Mutations in a minibinder against a ubiquitin-like protease family protein

Target, an Aegilops tauschii ubiquitin-like protease family profile domain-containing protein, possibly one domain of it: MLLFPALQKLGAAPHDSHWYVLSLNLKAKRFEVLDSLHEEDSPSLIEHATRYMNAIKKAWLIAYKDSHKQIQDYELVYIDVLKQENGIDCGFFTLMFLELWNGKNNPAFTHDQVPALKKILTLRWLNHTHNKCKQWSHHLFGNNS

Starting 65-residue minibinder: QREMDVIYVRSPNVRFSPDELDKLREFARAIRRFADGELSDDELRAIVRRIKRQSSALPKLEAVD

This is the structural model for those sequences.
């Protein structure tokens, strides 16, 4: 499974950008959108994700023209994930999706856990910079989910 | 922008060398630039073919499940 962090520019200012995850799920033979801000029927999300999916399909065809593993017919599927409750958390949610998405089960965290998860990611980011000796996903959830 | 140009590979059986990871970042960047309208079809094709000639990264990426 290949995960692409995607940046959608919603306006001219840097703070008008939105991060989400586009997944190429080769096992399930589909593309998957994990977006903490937009709903499934968002025209701007659909447009941006479709454009990115088509770019991936084009590059795949060039790289693997004669492969049995072709992705041209894969459809884009929206994954119902936890939504951010403010306009600034998309980067944090994107990191959570990159860590937790397994192609089957929705990322297992709740709104009540978000304040604690932000503190843990901040602490792990500082610790990673200084000593690089931890695995935050194991520490957060006790075992590999 | 450069932090966006990455592919996260979730595979138990495929490992990439530092040089191969650099080529995967070049591949991710080419995809993003094409999606943003910064590259023509011919430019994308040239970049991807160059990456394919210079490394085994793309054949290894195809082997991911």
């Amino acid at each position: 499974m290949l995960l692409f962090p995607a940046l959608q520019k919603l306006g001219a200012a840097p703070h008008d950008s939105h991060w989400y995850v586009l997944s190429l799920n080769l096992k399930a033979k589909r593309f998957e959108v994990l977006d903490s801000l937009h709903e499934e029927d968002s025209p701007s999300l659909i447009e941006h994700a479709t454009r990115y999916m088509n770019a991936i399909k084009k590059a795949w065809l060039i790289a693997y023209k004669d492969s049995h593993k072709q992705i041209q017919d894969y459809e884009l599927v929206y994954i119902d994930v936890l939504k951010q409750e403010n306009g600034i958390d998309c980067g944090f949610f994107t990191l959570m999706f990159l860590e937790l998405w397994n192609g089957k089960n929705n990322p297992a965290f709740t709104h009540d856990q978000v304040p604690a998860l932000k503190k843990i990611l901040t602490l792990r980011w500082l610790n990673h910079t200084h000593n690089k000796c931890k695995q935050w996903s194991h520490h957060l959830f006790g075992n590999n989910s | 922008q450069r932090e966006m140009d990455v592919i996260y590979v979730r595979s138990p059986n495929v490992r990439f060398s530092p040089d191969e990871l650099d080529k995967l970042r070049e591949f991710a960047r080419a995809i993003r630039r094409f999606a943003d309208g910064e590259l023509s079809d011919d430019e994308l094709r040239a970049i991807v073919r160059r990456i394919k000639r210079q490394s085994s990264a793309l054949p290894k990426l195809e082997a991911v499940d």

The site had two main parts. The binder's N-terminal loop lay along the target strand L2–P5 and reached W19, while its three helices met the target helix R51–A63 and the loop bearing Y64, S67 and K69. All structures and outcomes here were computed by structure prediction, and none was measured. Mutations refer to the binder, and each mutant was compared with the parent sequence, the best design up to that point.

1. V6S left predicted binding about unchanged. In the binder's N-terminal loop, valine had rested against target P5, whereas the smaller, polar serine only grazed L3, F4 and P5. That packing therefore seemed dispensable. The starting design remained the parent sequence.

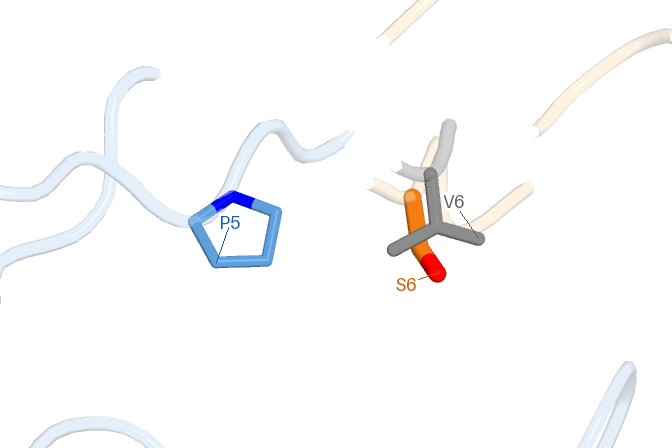
Binder V6S near target P5, with the old side chain gray, the new one orange and target residues blue. Dashes in these pictures mark polar contacts in a single prediction; only those that persist from model to model count as bonds in the text.

2. V64E came out level in the prediction and was not kept. In helix 3, valine had packed against target L2 and made a backbone hydrogen bond to K69. Glutamate, less suited to a hydrophobic neighbor, lost both, although binder Q1 gained contact with target W19.

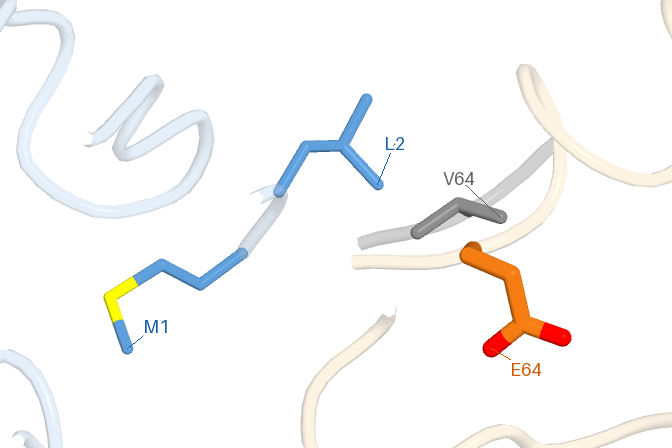
Binder V64E with target M1 and L2.

3. Y8F made no appreciable difference to the prediction and was set aside. Phenylalanine preserved the loop's backbone hydrogen bond with target L3 and its packing on L3, P5 and L98, and also reached H139, L140 and F141. The tyrosine hydroxyl appeared unnecessary, and the extra contacts brought no evident benefit.

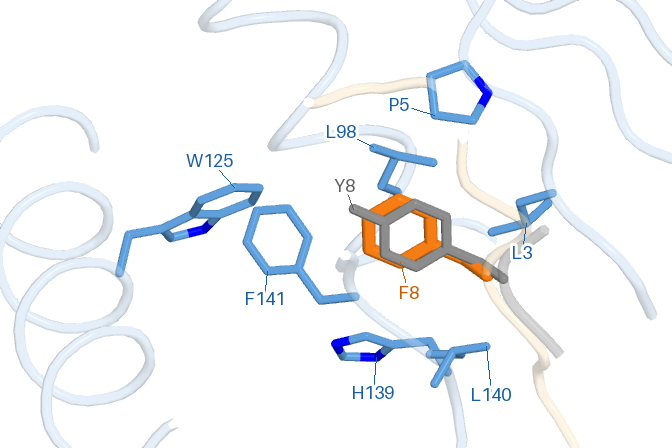
Binder Y8F among target L3, P5, L98 and H139–F141.

4. V6I, R10M and A63D together finished about even with the parent sequence, which stood. Methionine kept the loop's contacts with target M1 and L3 but could not replace arginine's hydrogen bonds to the backbone of L98, E99 and W101. I6 only brushed the target strand, and position 63 stayed marginal to K69. The binder shifted and its D65 lost a backbone bond with M1, so the contacts did not explain the tie.

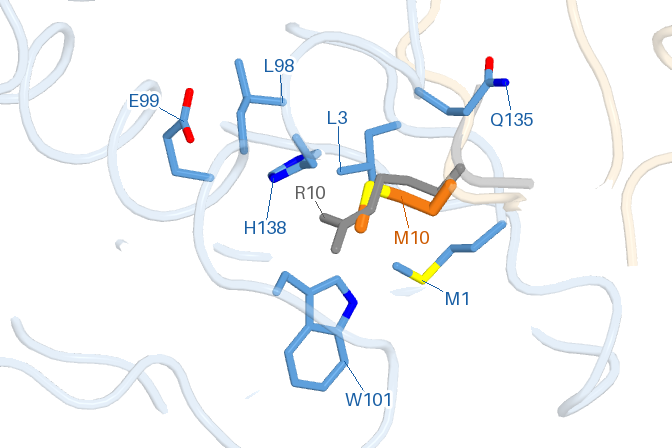
Binder R10M with target M1, L3, L98, E99 and W101.

5. Q1N was predicted to bind more tightly and became the parent sequence. The N-terminal glutamine had made no steady contact, but the shorter asparagine packed against target W19. Binder D65 meanwhile lost its salt bridge with target K69. Settling the terminus on the indole ring may have helped, though a similar contact in mutant 2 had brought no net gain.

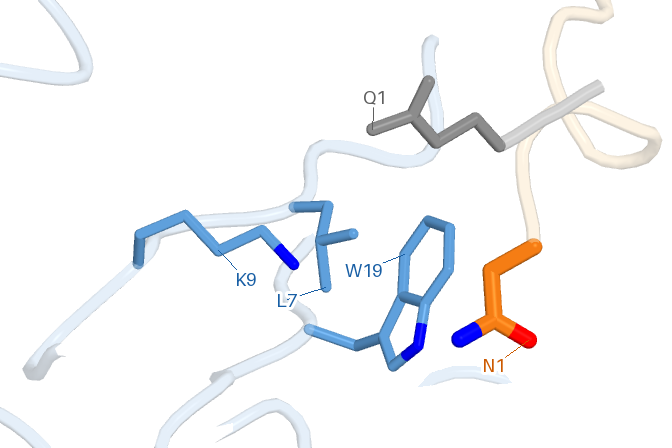
Binder Q1N near target L7, K9 and W19.

6. E62L neither gained nor lost ground in the prediction and was not retained. In helix 3, leucine gave up glutamate's hydrogen bond to target S67, kept the Y64 packing and the backbone bond to K69, and added packing on W60 and K69. Nonpolar contact may have offset the lost polar one.

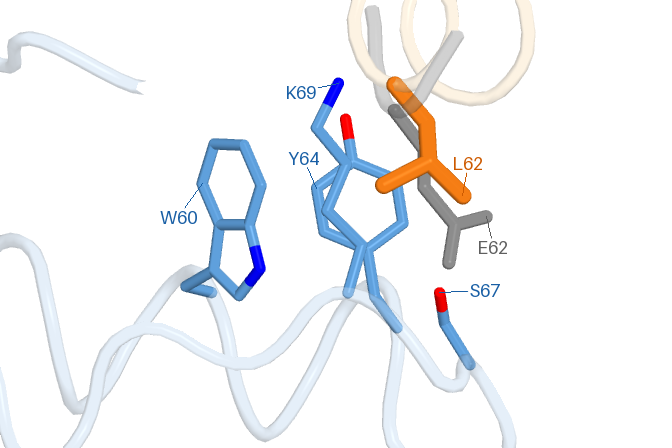
Binder E62L with target W60, Y64, S67 and K69.

7. I7F, A28R and F34K came out far behind in the prediction and were discarded. In the loop, F7 retained target F4 but lost L2. In helix 1, A28 had scarcely met target Y52, whereas arginine hydrogen-bonded to it and to the P5 backbone and packed on F4; nearby, binder I31 lost Y52. F34 had covered target A55 and K58, and its replacement set a positive charge beside K58. Repulsion and disturbed packing were plausible causes, but no mutation was isolated.

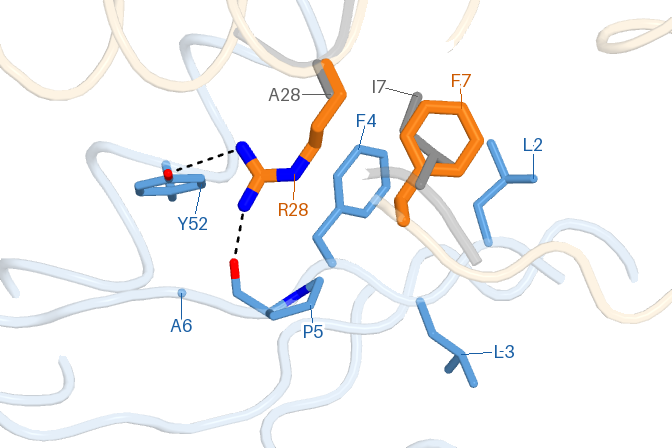
Binder I7F and A28R with target L2–A6 and Y52.

8. M4V, I7F and V64L were predicted to bind more weakly, leaving the parent sequence in place. V4 added target L7 to the W19 contact, and F7 this time held both L2 and F4. L64 lost valine's packing on L2 and L26. Binder Y8 also lost packing on target L3, and binder D36 its salt bridge with R51. I7F was shared with mutant 7, suggesting, without proving, that a ring fitted poorly there.

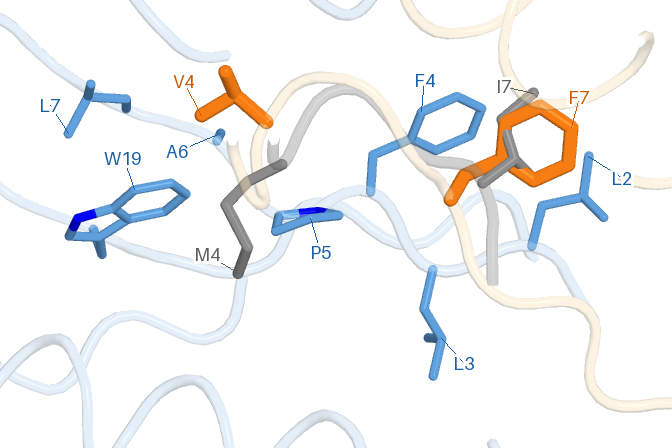
Binder M4V and I7F with target L2–L7 and W19.

9. E3Q had essentially no predicted effect and was dropped. The loop glutamate had no stable partner, and glutamine only skimmed target W125, so the charge seemed to matter little.

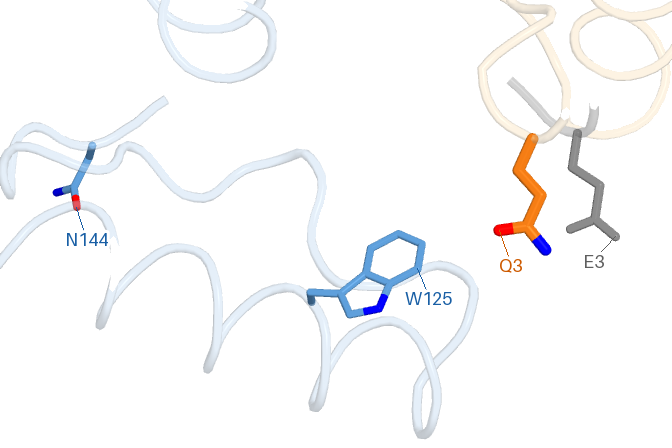
Binder E3Q with target W125 and N144.

10. With P18G, the prediction again stayed level, and the parent sequence was unchanged. Neither residue at this helix 1 position made lasting contact with the target, and the flexibility of glycine carried no apparent cost.

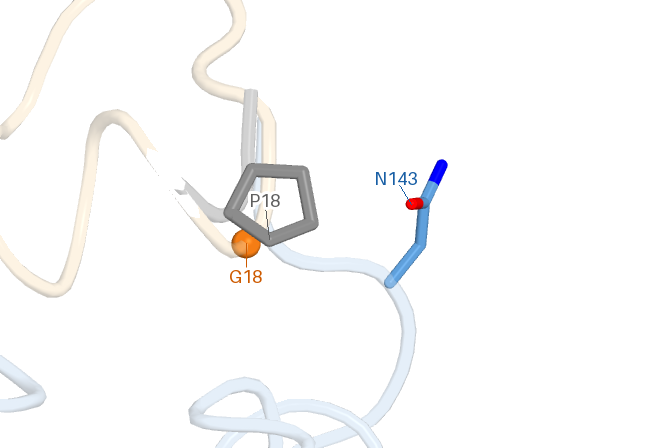
Binder P18G with target N143.

11. V9S, E62R and A63T were predicted to bind much more weakly and were not carried forward. Serine largely gave up the loop valine's hold on target L2. R62 lost Y64 and S67, keeping only the backbone bond to K69, and T63 made no steady contact. The binder moved, and its R10 lost the bond to the target W101 backbone. Loosening two hydrophobic contacts at once may have been responsible, as may placing arginine near the positive K69.

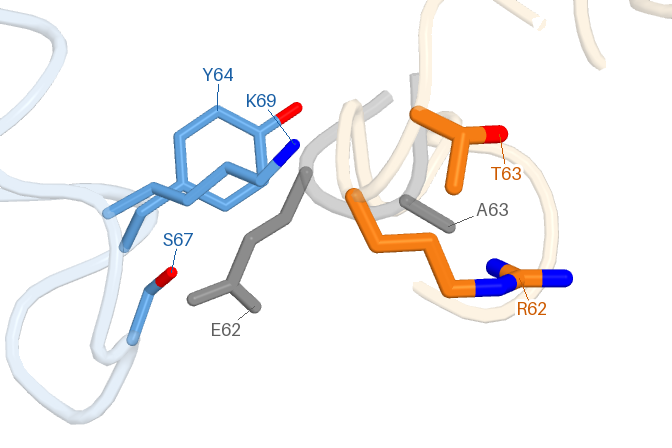
Binder E62R and A63T with target Y64, S67 and K69.

12. Y8L, E62P and V64E fell behind in the prediction, so the parent sequence stayed. L8 kept its contacts with target L3 and exchanged L140 for L98. P62 lost S67 but packed on W60 and Y64, while E64 traded L2 for packing and a hydrogen bond at M1. V64E alone had been neutral in the starting design, which pointed tentatively to the missing aromatic ring or to proline straining helix 3.

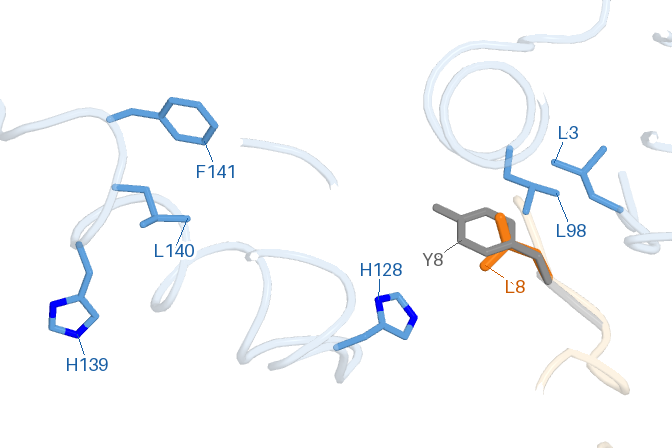
Binder Y8L among target L3, L98 and H139–F141.

13. D41M was on a par with the parent sequence in the prediction and was not adopted. In helix 2, methionine replaced a salt bridge to target K58 with packing on K58 and I62. Binder L44 and R45 drew away from K58, removing some packing but also a like-charge pairing, and these effects may have balanced.

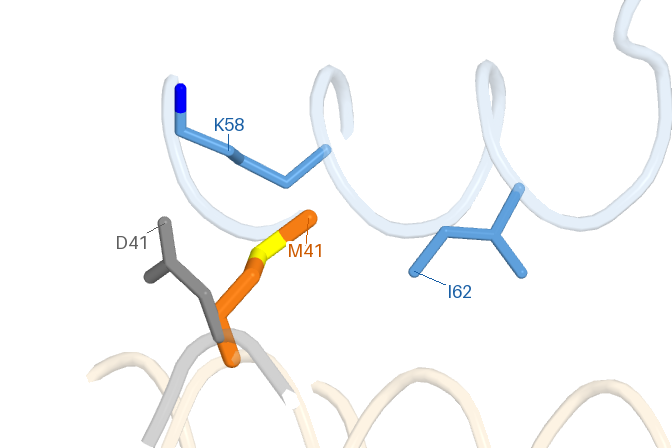
Binder D41M with target K58 and I62.

14. E3P, V6S and V9F came out ahead in the prediction and formed the new parent sequence. P3 packed against target W19, where glutamate had had no partner, and F9 maintained the L2 contact with a larger hydrophobic side chain. S6 gave up P5 and F141. The backbone of binder M4 gained a hydrogen bond to target Y52 and binder F27 reached A63, while binder R10 lost M1 and R32 lost Y52. Since V6S had been neutral in the starting design, P3 or F9 seemed the likelier source of the gain, though neither was tested alone.

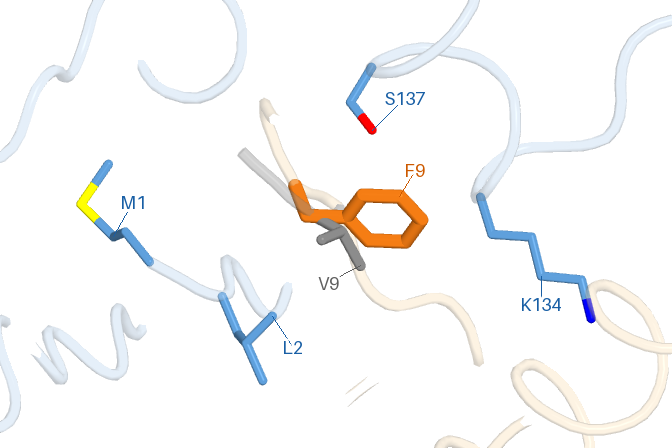
Binder V9F with target M1, L2, K134 and S137.

15. P59F changed predicted binding little and was not kept. This helix 3 proline had only grazed target Y64, and the larger ring found no steady partner. Elsewhere, binder R32 regained target Y52 and binder V64 lost L2.

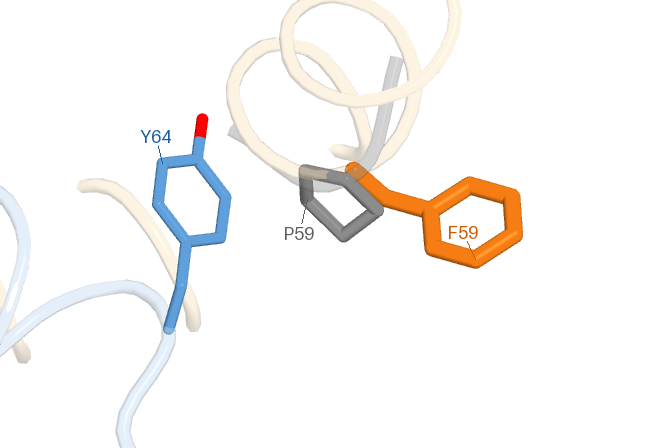
Binder P59F with target Y64.

16. R45W ended roughly level in the prediction, and the parent sequence held. Tryptophan preserved the packing of helix 2 on target I62 and removed a positive charge near K58, suggesting that this repulsion had cost little.

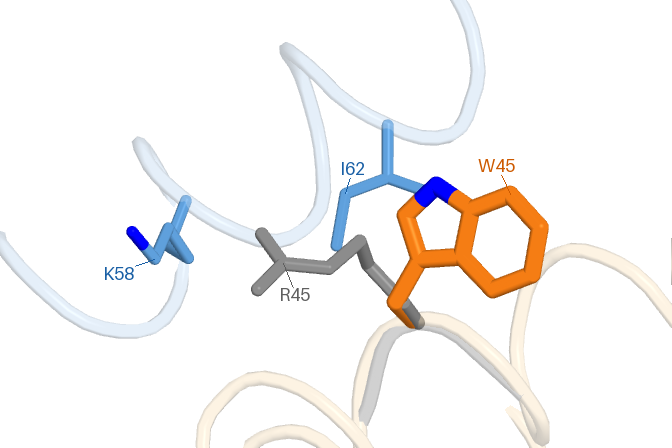
Binder R45W with target K58 and I62.

17. E20V, I31T and E62N dropped far behind in the prediction and were abandoned. Position 20 remained away from the target, and N62 reproduced glutamate's contacts. In helix 1, the smaller, polar T31 kept target A55, I56 and A59 but lost Y52. The binder shifted: its loop gained other contacts, but P3 left target W19 and M4 lost L7 and Y52. I31T was the likeliest cause, given its hydrophobic surroundings, although it was not isolated.

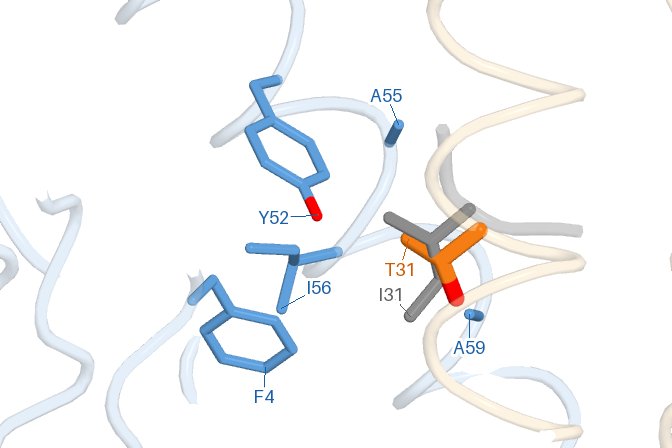
Binder I31T with target F4, Y52, A55, I56 and A59.

18. K52R was predicted to bind about as well as the parent sequence and did not replace it. The helix 2 lysine had packed on target A63 and hydrogen-bonded to its backbone, whereas arginine made only glancing contact. Binder M4 also lost its bond to target Y52, so neither bond appeared essential.

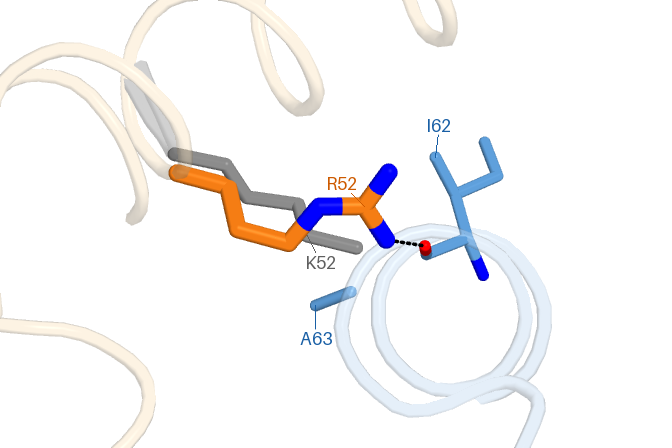
Binder K52R with target I62 and A63.

The best design was mutant 14, carrying Q1N, E3P, V6S and V9F. It came out far ahead of the starting design in the prediction, with a confidently modelled interface.

Final sequence: NRPMDSIYFRSPNVRFSPDELDKLREFARAIRRFADGELSDDELRAIVRRIKRQSSALPKLEAVD

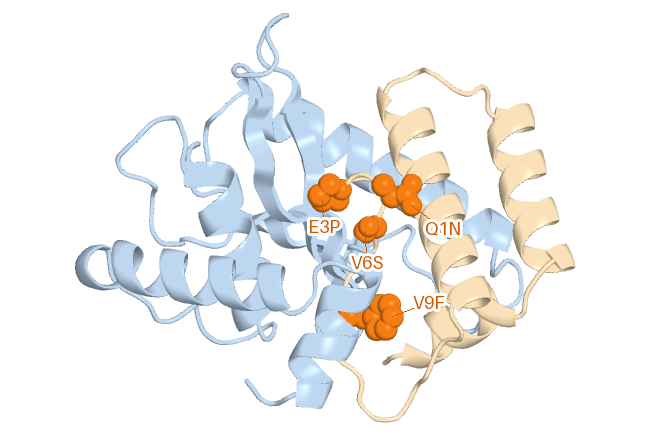
The final complex, with the target pale blue, the binder pale orange and side chains that differ from the start shown as orange spheres.

Overall, the predictions favored an N-terminal loop fitted closely to the target, and both gains coincided with new packing on target W19. Along the target strand, they favored isoleucine at binder position 7, an aromatic residue at 8 with its backbone bonded to L3, and a hydrophobic residue at 9 against L2. Binder F27, I31, F34, L44 and V48 supplied nonpolar cover for the target helix from Y52 to A63, although only I31 and F34 were varied. Binder position 62 accepted glutamate or leucine against target Y64, and positions 6, 18, 41, 45, 52 and 59 tolerated the substitutions tried.

The changes to avoid were all inferred from combined mutations: small polar residues at binder positions 9 and 31, phenylalanine at 7, proline at 62, and positive charges at 34 or 62, near the target's lysines.